# Nanobody substitutions against NADH dehydrogenase assembly factor 3

The target was NADH dehydrogenase [ubiquinone] 1 alpha subcomplex assembly factor 3, from Pseudomonadota. Its site comprised a helical face with neighboring strands and loops, and the binder was a nanobody (VHH) of 115 residues.

Target sequence: MHIQQDETTATYQIKRYEPGKIWINEACYEQSVIIRPHQLIVPWEPNQFADLTTRHFESLYDNKPDILLLGTGEISAIPSDDLLQELWQKGIGIEFMDSRRACFTYTVLAAEERNVAACIIIQ

Starting nanobody sequence: QVQLQESGGGLVQAGGSLRLSCAASGSIADILLATWYRQAPGKQREWVATMLGSGRTLYASSVEGRFTLSRDNAKNTVYLQMNSLKPEDTAVYYCNLLLGEQLYWGQGTQVTVSS

Structure prediction before any mutation:
């Protein structure tokens, strides 16, 4: 994976993604993560899409991003209407895609200095 | 090979409208992100507007209420409708598309707004 990165002030940058692994800065993680330009939460509990509940997004409620990306793992998956509605009622709209695409999308948005967070399942 | 063609720029008087187009050609993956930037001479490139894969749109405060992003998936084209144009909107406008795993830039189209 090659992402053209312009100058950025972000503390945390996704450098590489492979199935089961994500490189953030100089570290490789084999666990799911929540990444924001200046915040990294690892481990993020879910290691597969089927286990997601609204509880897994609670760390975002106090400082909601403008853009929330969900990397659903190796295969793109659509969250249930119930999960989407519960998150929407809490003020959270999710852009969902497979985890590889979430890494690319996050990197572009973070390089634009956007208020973005990505919750990325690594499995 | 994917190529982006921008069009719709030109000279317009203040208060006028223009519609910019960014058409992608070649083998097309899903549009995950569509962004317009602009750059005036001697200034840094400025973010204008972004459309997310869901169709949700976000705008810079300087253009909100005046500019509207839209897309036509059948034509693989993204549009920036620019209304109530001001001289300070004068710039080269660039489209930027994330298609699948690749980021593509347009060549830029000049917009000039005269007073």
């Amino acid at each position: 994976m090659h992402i053209q990165q312009d100058e950025t002030t972000a503390t945390y940058q996704i450098k590489r993604y492979e199935p089961g692994k994500i490189w953030i800065n100089e570290a490789c993680y084999e666990q799911s993560v929540i990444i924001r330009p200046h915040q990294l939460i690892v481990p993020w509990e879910p290691n597969q899409f089927a286990d997601l509940t609204t509880r897994h997004f609670e760390s975002l409620y106090d400082n909601k991003p403008d853009i929330l990306l969900l990397g659903t793992g190796e295969i793109s998956a659509i969250p249930s209407d119930d999960l989407l509605q519960e998150l929407w009622q809490k003020g959270i709209g999710i852009e969902f895609m497979d985890s590889r695409r979430a890494c690319f999308t996050y990197t572009v948005l973070a390089a634009e200095e956007r208020n973005v967070a990505a919750c990325i399942i690594i499995q | 090979q994917v190529q982006l063609q921008e069009s719709g720029g030109g000279l317009v008087q203040a208060g006028g409208s223009l519609r910019l187009s960014c058409a992608a050609s070649g083998s097309i993956a899903d549009i995950l992100l569509a962004t317009w930037y602009r750059q005036a001479p001697g200034k840094q490139r400025e973010w204008v507007a972004t459309m997310l894969g869901s169709g949700r749109t976000l705008y810079a405060s300087s253009v909100e209420g005046r500019f509207t992003l839209s897309r036509d998936n059948a034509k693989n084209t993204v549009y920036l409708q620019m209304n109530s144009l001001k001289p300070e909107d004068t710039a080269v406008y660039y489209c930027n598309l994330l298609l699948g795993e690749q980021l593509y830039w347009g060549q830029g189209t000049q917009v000039t707004v005269s007073s």

Numbering is sequential along each chain and follows no antibody scheme. The target's helical face carried R100, R101, F104, T105, V108, L109 and E112, with I67 and E95 on strands and R114 in a loop. At the start, the nanobody's CDR1 and CDR3 lay against the helical face, CDR2 reached the strands, and framework residues met target E112 and R114.

Every gain, loss or lack of change described here is a computational estimate, as is every structure, and none was measured. Each mutant was compared with the parent sequence, meaning the best design up to that point.

## 1. I31→F

The CDR1 substitution I31→F was computed to be favorable and entered the parent sequence. Neither isoleucine nor the larger phenylalanine made lasting contact with the target, so the contacts did not explain the gain.

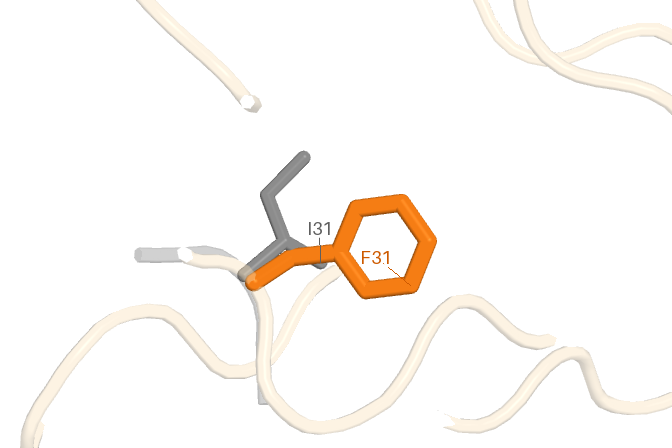
Binder I31→F, with no target residue near enough to draw; close-ups show the old side chain in gray, the new one in orange and target residues in blue. Each close-up shows one of several predicted models, with close polar atoms joined by dashes; the discussion ignores those that don't recur across predictions.

## 2. L32→D

With L32→D in CDR1, computed binding went up. Leucine had rested against target R101, whereas aspartate formed a salt bridge with it. Pairing the charges apparently outweighed the losses in CDR2, where L52 left target I67 and S54 gave up its backbone hydrogen bond to target E95. D32 was carried forward alongside F31.

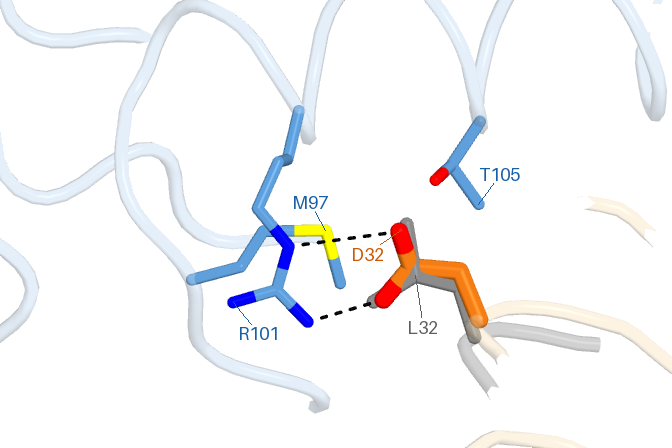
Binder L32→D with target M97, R101 and T105.

## 3. L103→P

Computed binding went down with L103→P in CDR3, and leucine was kept. In this parent sequence L103 had no persistent target contact, and proline made none either. The contacts offered no explanation, though proline may have constrained the CDR3 backbone.

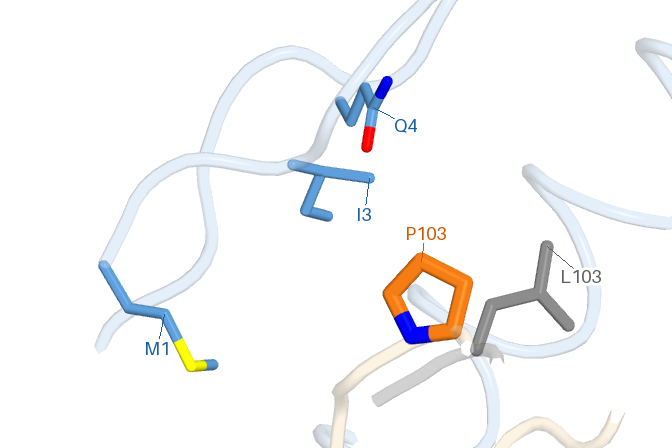
Binder L103→P with target M1, I3 and Q4.

## 4. L52→A

L52→A, in CDR2, was computed to be strongly unfavorable and was dropped. Leucine had packed against target E95, but the alanine mutant could not be placed reliably on the target. A methyl group probably supplied too little nonpolar surface to seat the loop.

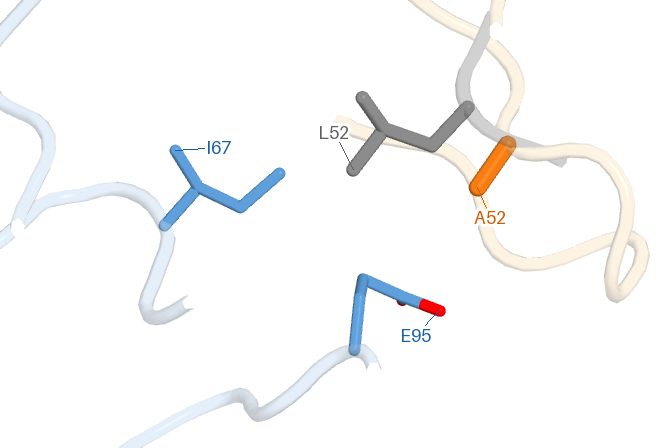
Binder L52→A with target I67 and E95.

## 5. L103→Y

The CDR3 substitution L103→Y was computed to be unfavorable, leaving the parent sequence unchanged. Tyrosine reached target V108, which leucine had not steadily touched in this parent sequence, but binder L98 lost its packing against target T105. The ring may have gained its contact by disturbing another part of CDR3.

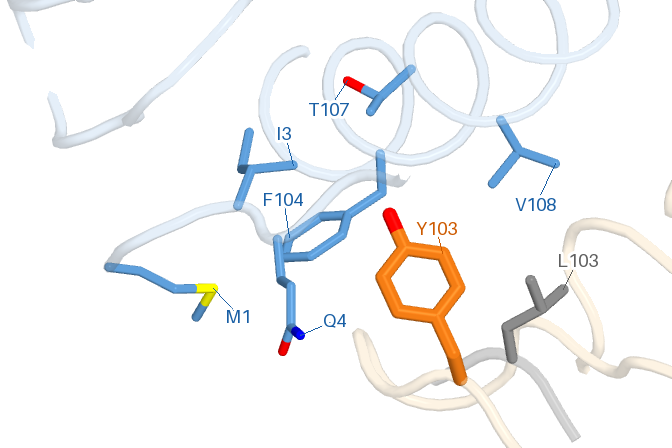
Binder L103→Y with target M1, I3, Q4, F104, T107 and V108.

## 6. L52→N

For L52→N in CDR2, computed binding went down sharply, and the mutant was set aside. Where leucine had lain against target E95, asparagine gave no dependable bound arrangement. The two side chains are similar in size, which suggested that nonpolar character mattered as well as bulk.

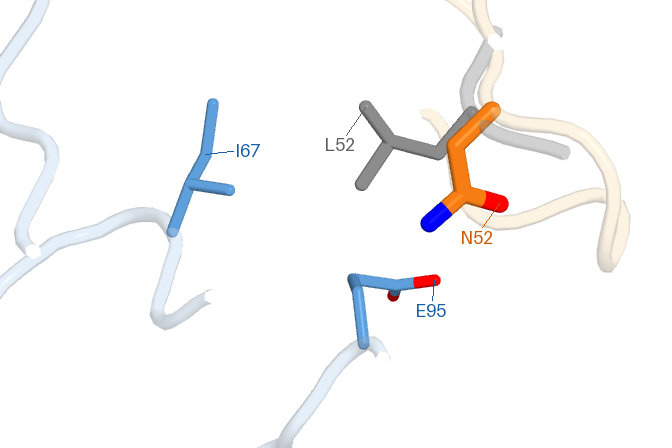
Binder L52→N, laid onto the parent sequence's pose, with target I67 and E95.

## 7. L103→F

L103→F in CDR3 was computed to be highly unfavorable and was not kept. Like tyrosine, phenylalanine picked up target V108 while binder L98 lost target T105. Framework W47 also gained packing against target E112. Both rings seemed to unsettle CDR3, but the contacts did not show why phenylalanine cost more.

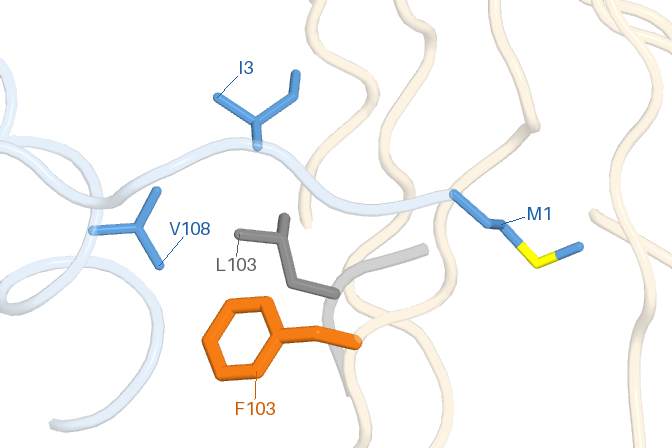
Binder L103→F with target M1, I3 and V108.

## 8. D32→R

Computed binding went down steeply with the CDR1 charge reversal D32→R, so aspartate stayed. The salt bridge to target R101 gave way to a positive side chain close to that same arginine. Replacing attraction with repulsion was the likely cause.

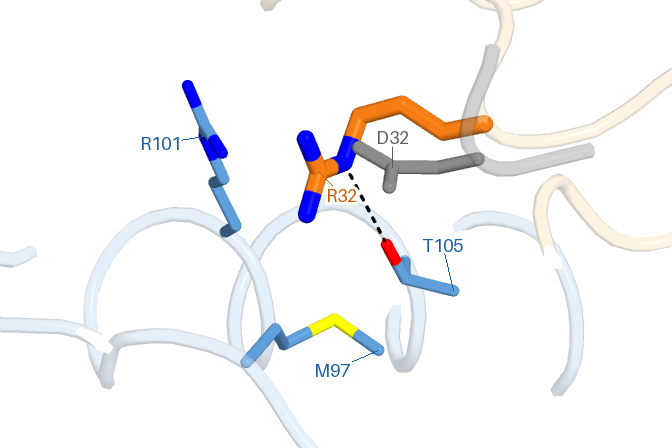
Binder D32→R with target M97, R101 and T105.

## 9. L58→Q

L58→Q in CDR2 left computed binding about the same and was not adopted. Glutamine preserved leucine's packing against target I67 and added hydrogen bonds to target R114 and the backbone of target D66. Binder L52 regained target I67, while binder R56 gained a salt bridge to target E95 and a hydrogen bond to the backbone of target G93. The new polar contacts may only have repaid the cost of taking those groups out of water.

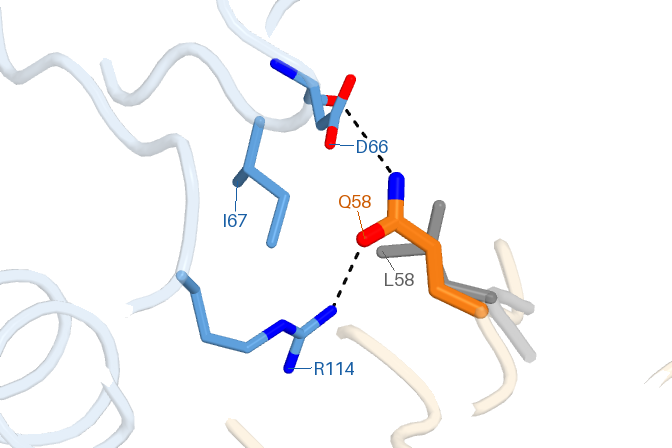
Binder L58→Q with target D66, I67 and R114.

## 10. S54→R + R56→N + L58→G + L103→F

The combination S54→R + R56→N + L58→G + L103→F, spanning CDR2 and CDR3, was computed to be strongly unfavorable, and none of it was retained. The nanobody shifted on the target. Binder R54 packed against target E95 and F96, with a backbone hydrogen bond to E95 replacing serine's bond. Binder N56 lost arginine's bond to the target D66 backbone, instead lying against target I67 and E95 and hydrogen bonding to the latter. Binder G58 gave up target I67 and only grazed target R114.

Binder F103 again met target V108 as L98 lost target T105, and framework contacts around target E112 rearranged. L103→F had been very costly alone and may have contributed, but the effects of the CDR2 substitutions could not be separated.

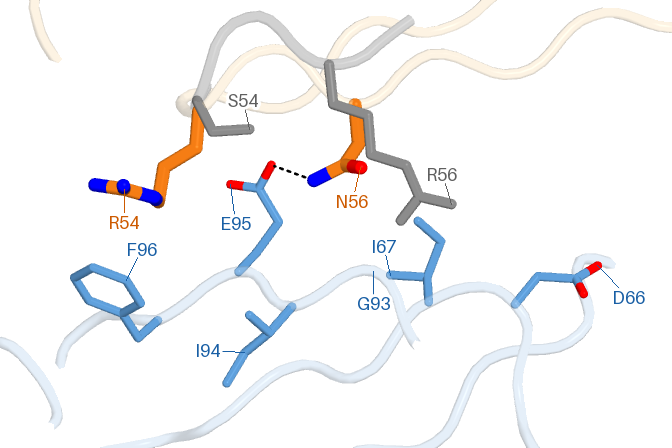
Binder R56→N + S54→R with target D66, I67, G93, I94, E95 and F96.

## 11. L52→E

With L52→E in CDR2, computed binding went far down, and leucine remained. No trustworthy bound structure emerged for this mutant. Since leucine had packed against target E95, glutamate would plausibly have both removed nonpolar surface and brought like charges together.

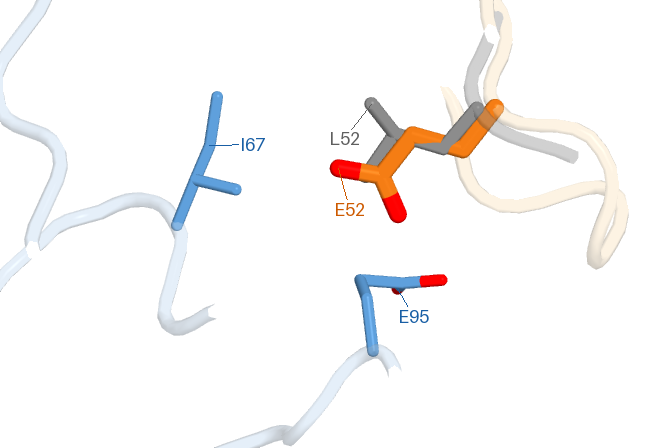
Binder L52→E, laid onto the parent sequence's pose, with target I67 and E95.

## 12. R56→E

The CDR2 charge reversal R56→E was computed to be very unfavorable and was discarded. Arginine had hydrogen bonded to the backbone of target D66, whereas glutamate found no lasting partner. The nanobody moved, and its S54 recovered a backbone hydrogen bond to target E95. A carboxylate cannot replace arginine as a hydrogen bond donor, and it was probably repelled by target D66 and E95.

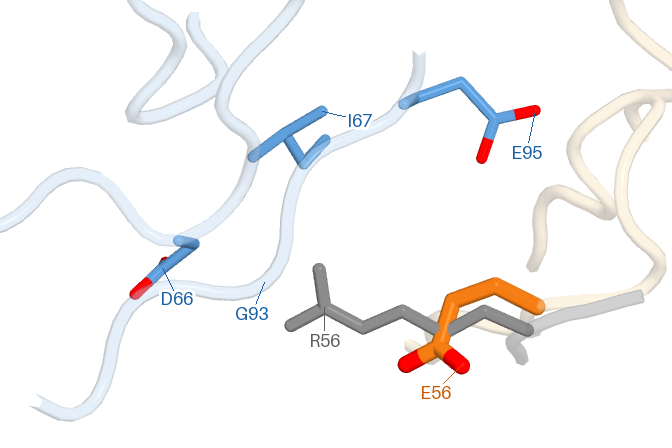
Binder R56→E with target D66, I67, G93 and E95.

## 13. L52→R

Computed binding went down markedly for L52→R in CDR2, and the parent sequence stood. Arginine kept the packing against target E95, formed a salt bridge with it and reached target I67. Binder R56 also paired with E95 and moved its hydrogen bond from the target backbone at D66 to that at I94. These contacts did not account for the loss, although partly burying a charge may have cost more than the salt bridges returned.

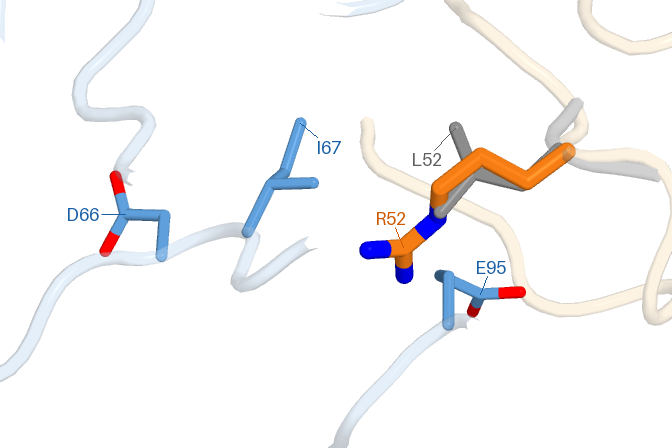
Binder L52→R with target D66, I67 and E95.

## 14. A29→S + T50→S + L52→F + G100→D

The combination A29→S + T50→S + L52→F + G100→D, spanning all three CDRs, was computed to be favorable and became the parent sequence. Where binder L52 had touched only target E95, F52 also lay against target I67, L69, T105 and L109, bridging the strands and the helical face. Binder S50 lost threonine's hydrogen bond to target R114 and merely brushed target L109. Binder positions 29 and 100 had no stable target contact before or after.

The nanobody shifted, bringing its D32, W47 and R56 into packing contact with target R101, E112 and G93, respectively. Binder L33 left target T105, and hydrogen bonds from Y37 to target E112 and from R56 to the target D66 backbone disappeared. The ring's broad nonpolar packing was a plausible source of the gain, but no mutant isolated it.

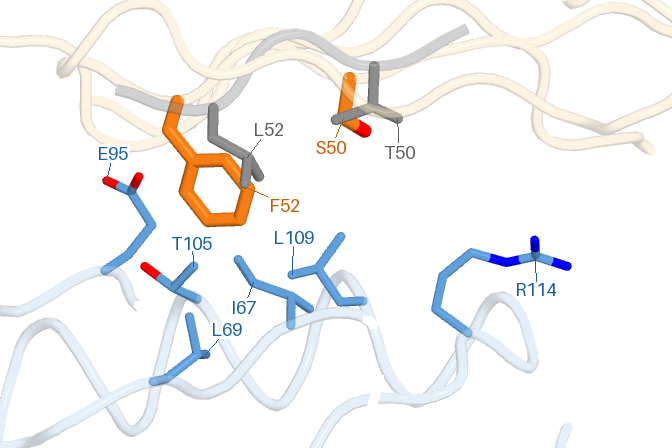
Binder L52→F + T50→S with target I67, L69, E95, T105, L109 and R114.

## 15. D32→A

With D32→A in CDR1, computed binding went down sharply, and the substitution was rejected. Alanine still touched target R101 but could not form aspartate's salt bridge. Binder D30 took up a salt bridge and a backbone hydrogen bond with that arginine, and Y37 regained its bond to target E112, while R56 lost one to the target I94 backbone. A nearby acid was apparently a poor replacement for one at position 32.

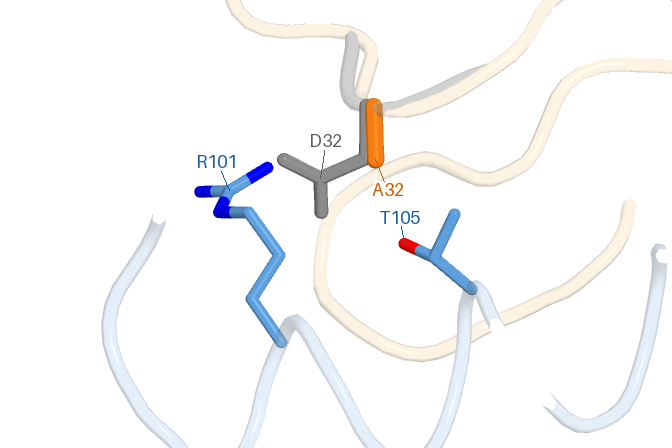
Binder D32→A with target R101 and T105.

## 16. D32→S

D32→S in CDR1 was computed to be strongly unfavorable, so D32 was retained. Serine made only glancing contact with target R101 and T105, in place of aspartate's packing and salt bridge with R101. Framework R45 also lost its salt bridge to target E112. Polarity without a negative charge appeared insufficient here.

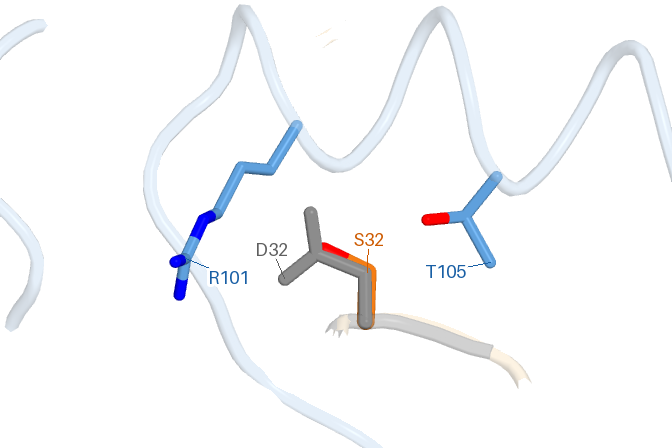
Binder D32→S with target R101 and T105.

## 17. F52→Y

Computed binding went down with F52→Y in CDR2, and phenylalanine stayed. Tyrosine held on to target I67, E95 and L109 but lost L69 and T105, and both it and binder S50 hydrogen bonded to target R114. Binder D32, W47 and R56 lost packing against target R101, E112 and E95, respectively. Accommodating the hydroxyl may have drawn the ring away from its nonpolar seat.

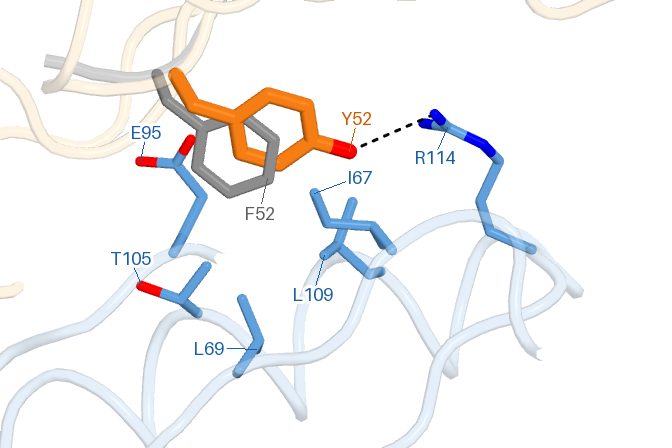
Binder F52→Y with target I67, L69, E95, T105, L109 and R114.

## 18. L98→F

The CDR3 substitution L98→F was computed to be highly unfavorable and was not carried forward. Leucine had contacted target F104 and T105, while phenylalanine touched only F104. Binder F52 also lost target T105, and the salt bridge from R45 to target E112 broke. The larger, rigid ring probably fitted the helical face poorly and disturbed other parts of the interface.

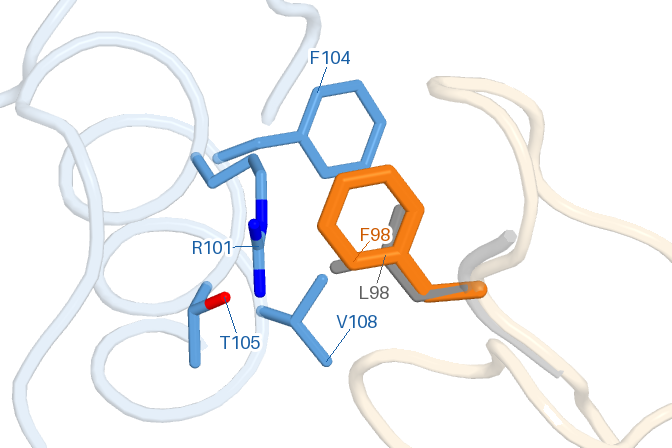
Binder L98→F with target R101, F104, T105 and V108.

## The resulting design

The best design overall was mutant 14, which carried I31→F + L32→D together with A29→S + T50→S + L52→F + G100→D. Its computed binding was far above that of the starting nanobody, and its interface was predicted with confidence.

Final nanobody sequence: QVQLQESGGGLVQAGGSLRLSCAASGSISDFDLATWYRQAPGKQREWVASMFGSGRTLYASSVEGRFTLSRDNAKNTVYLQMNSLKPEDTAVYYCNLLLDEQLYWGQGTQVTVSS

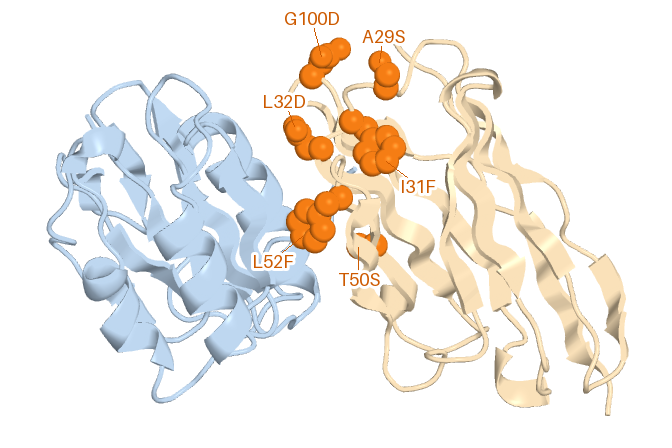
The whole final complex, with the target in pale blue, the binder in pale orange and side chains that differ from the start as orange spheres.

## What the target wanted from a binder

The predictions favored aspartate at binder position 32, opposite target R101, and a large nonpolar side chain at 52, where phenylalanine covered the patch around target I67, L69 and L109. They preferred arginine to glutamate at binder 56, near target E95, and leucine at 98 and 103, against target F104, T105 and V108. Binder position 58 tolerated glutamine.

Other contacts in the final model were never tested by single substitutions. Binder L33 lay against target V108 and L109, S54 hydrogen bonded to target E95, and binder E101 paired with target R100. Framework Y37, R45 and W47 gathered around target E112.

The predictions argued against removing or reversing the charge at binder 32, placing small, polar or charged residues at 52, or putting an acid at 56. They also disfavored phenylalanine at 98 and proline or the tested aromatic rings at 103. Extra hydrogen bonds and salt bridges did not raise computed binding at 52 or 58, whereas a charge matched to target R101 did.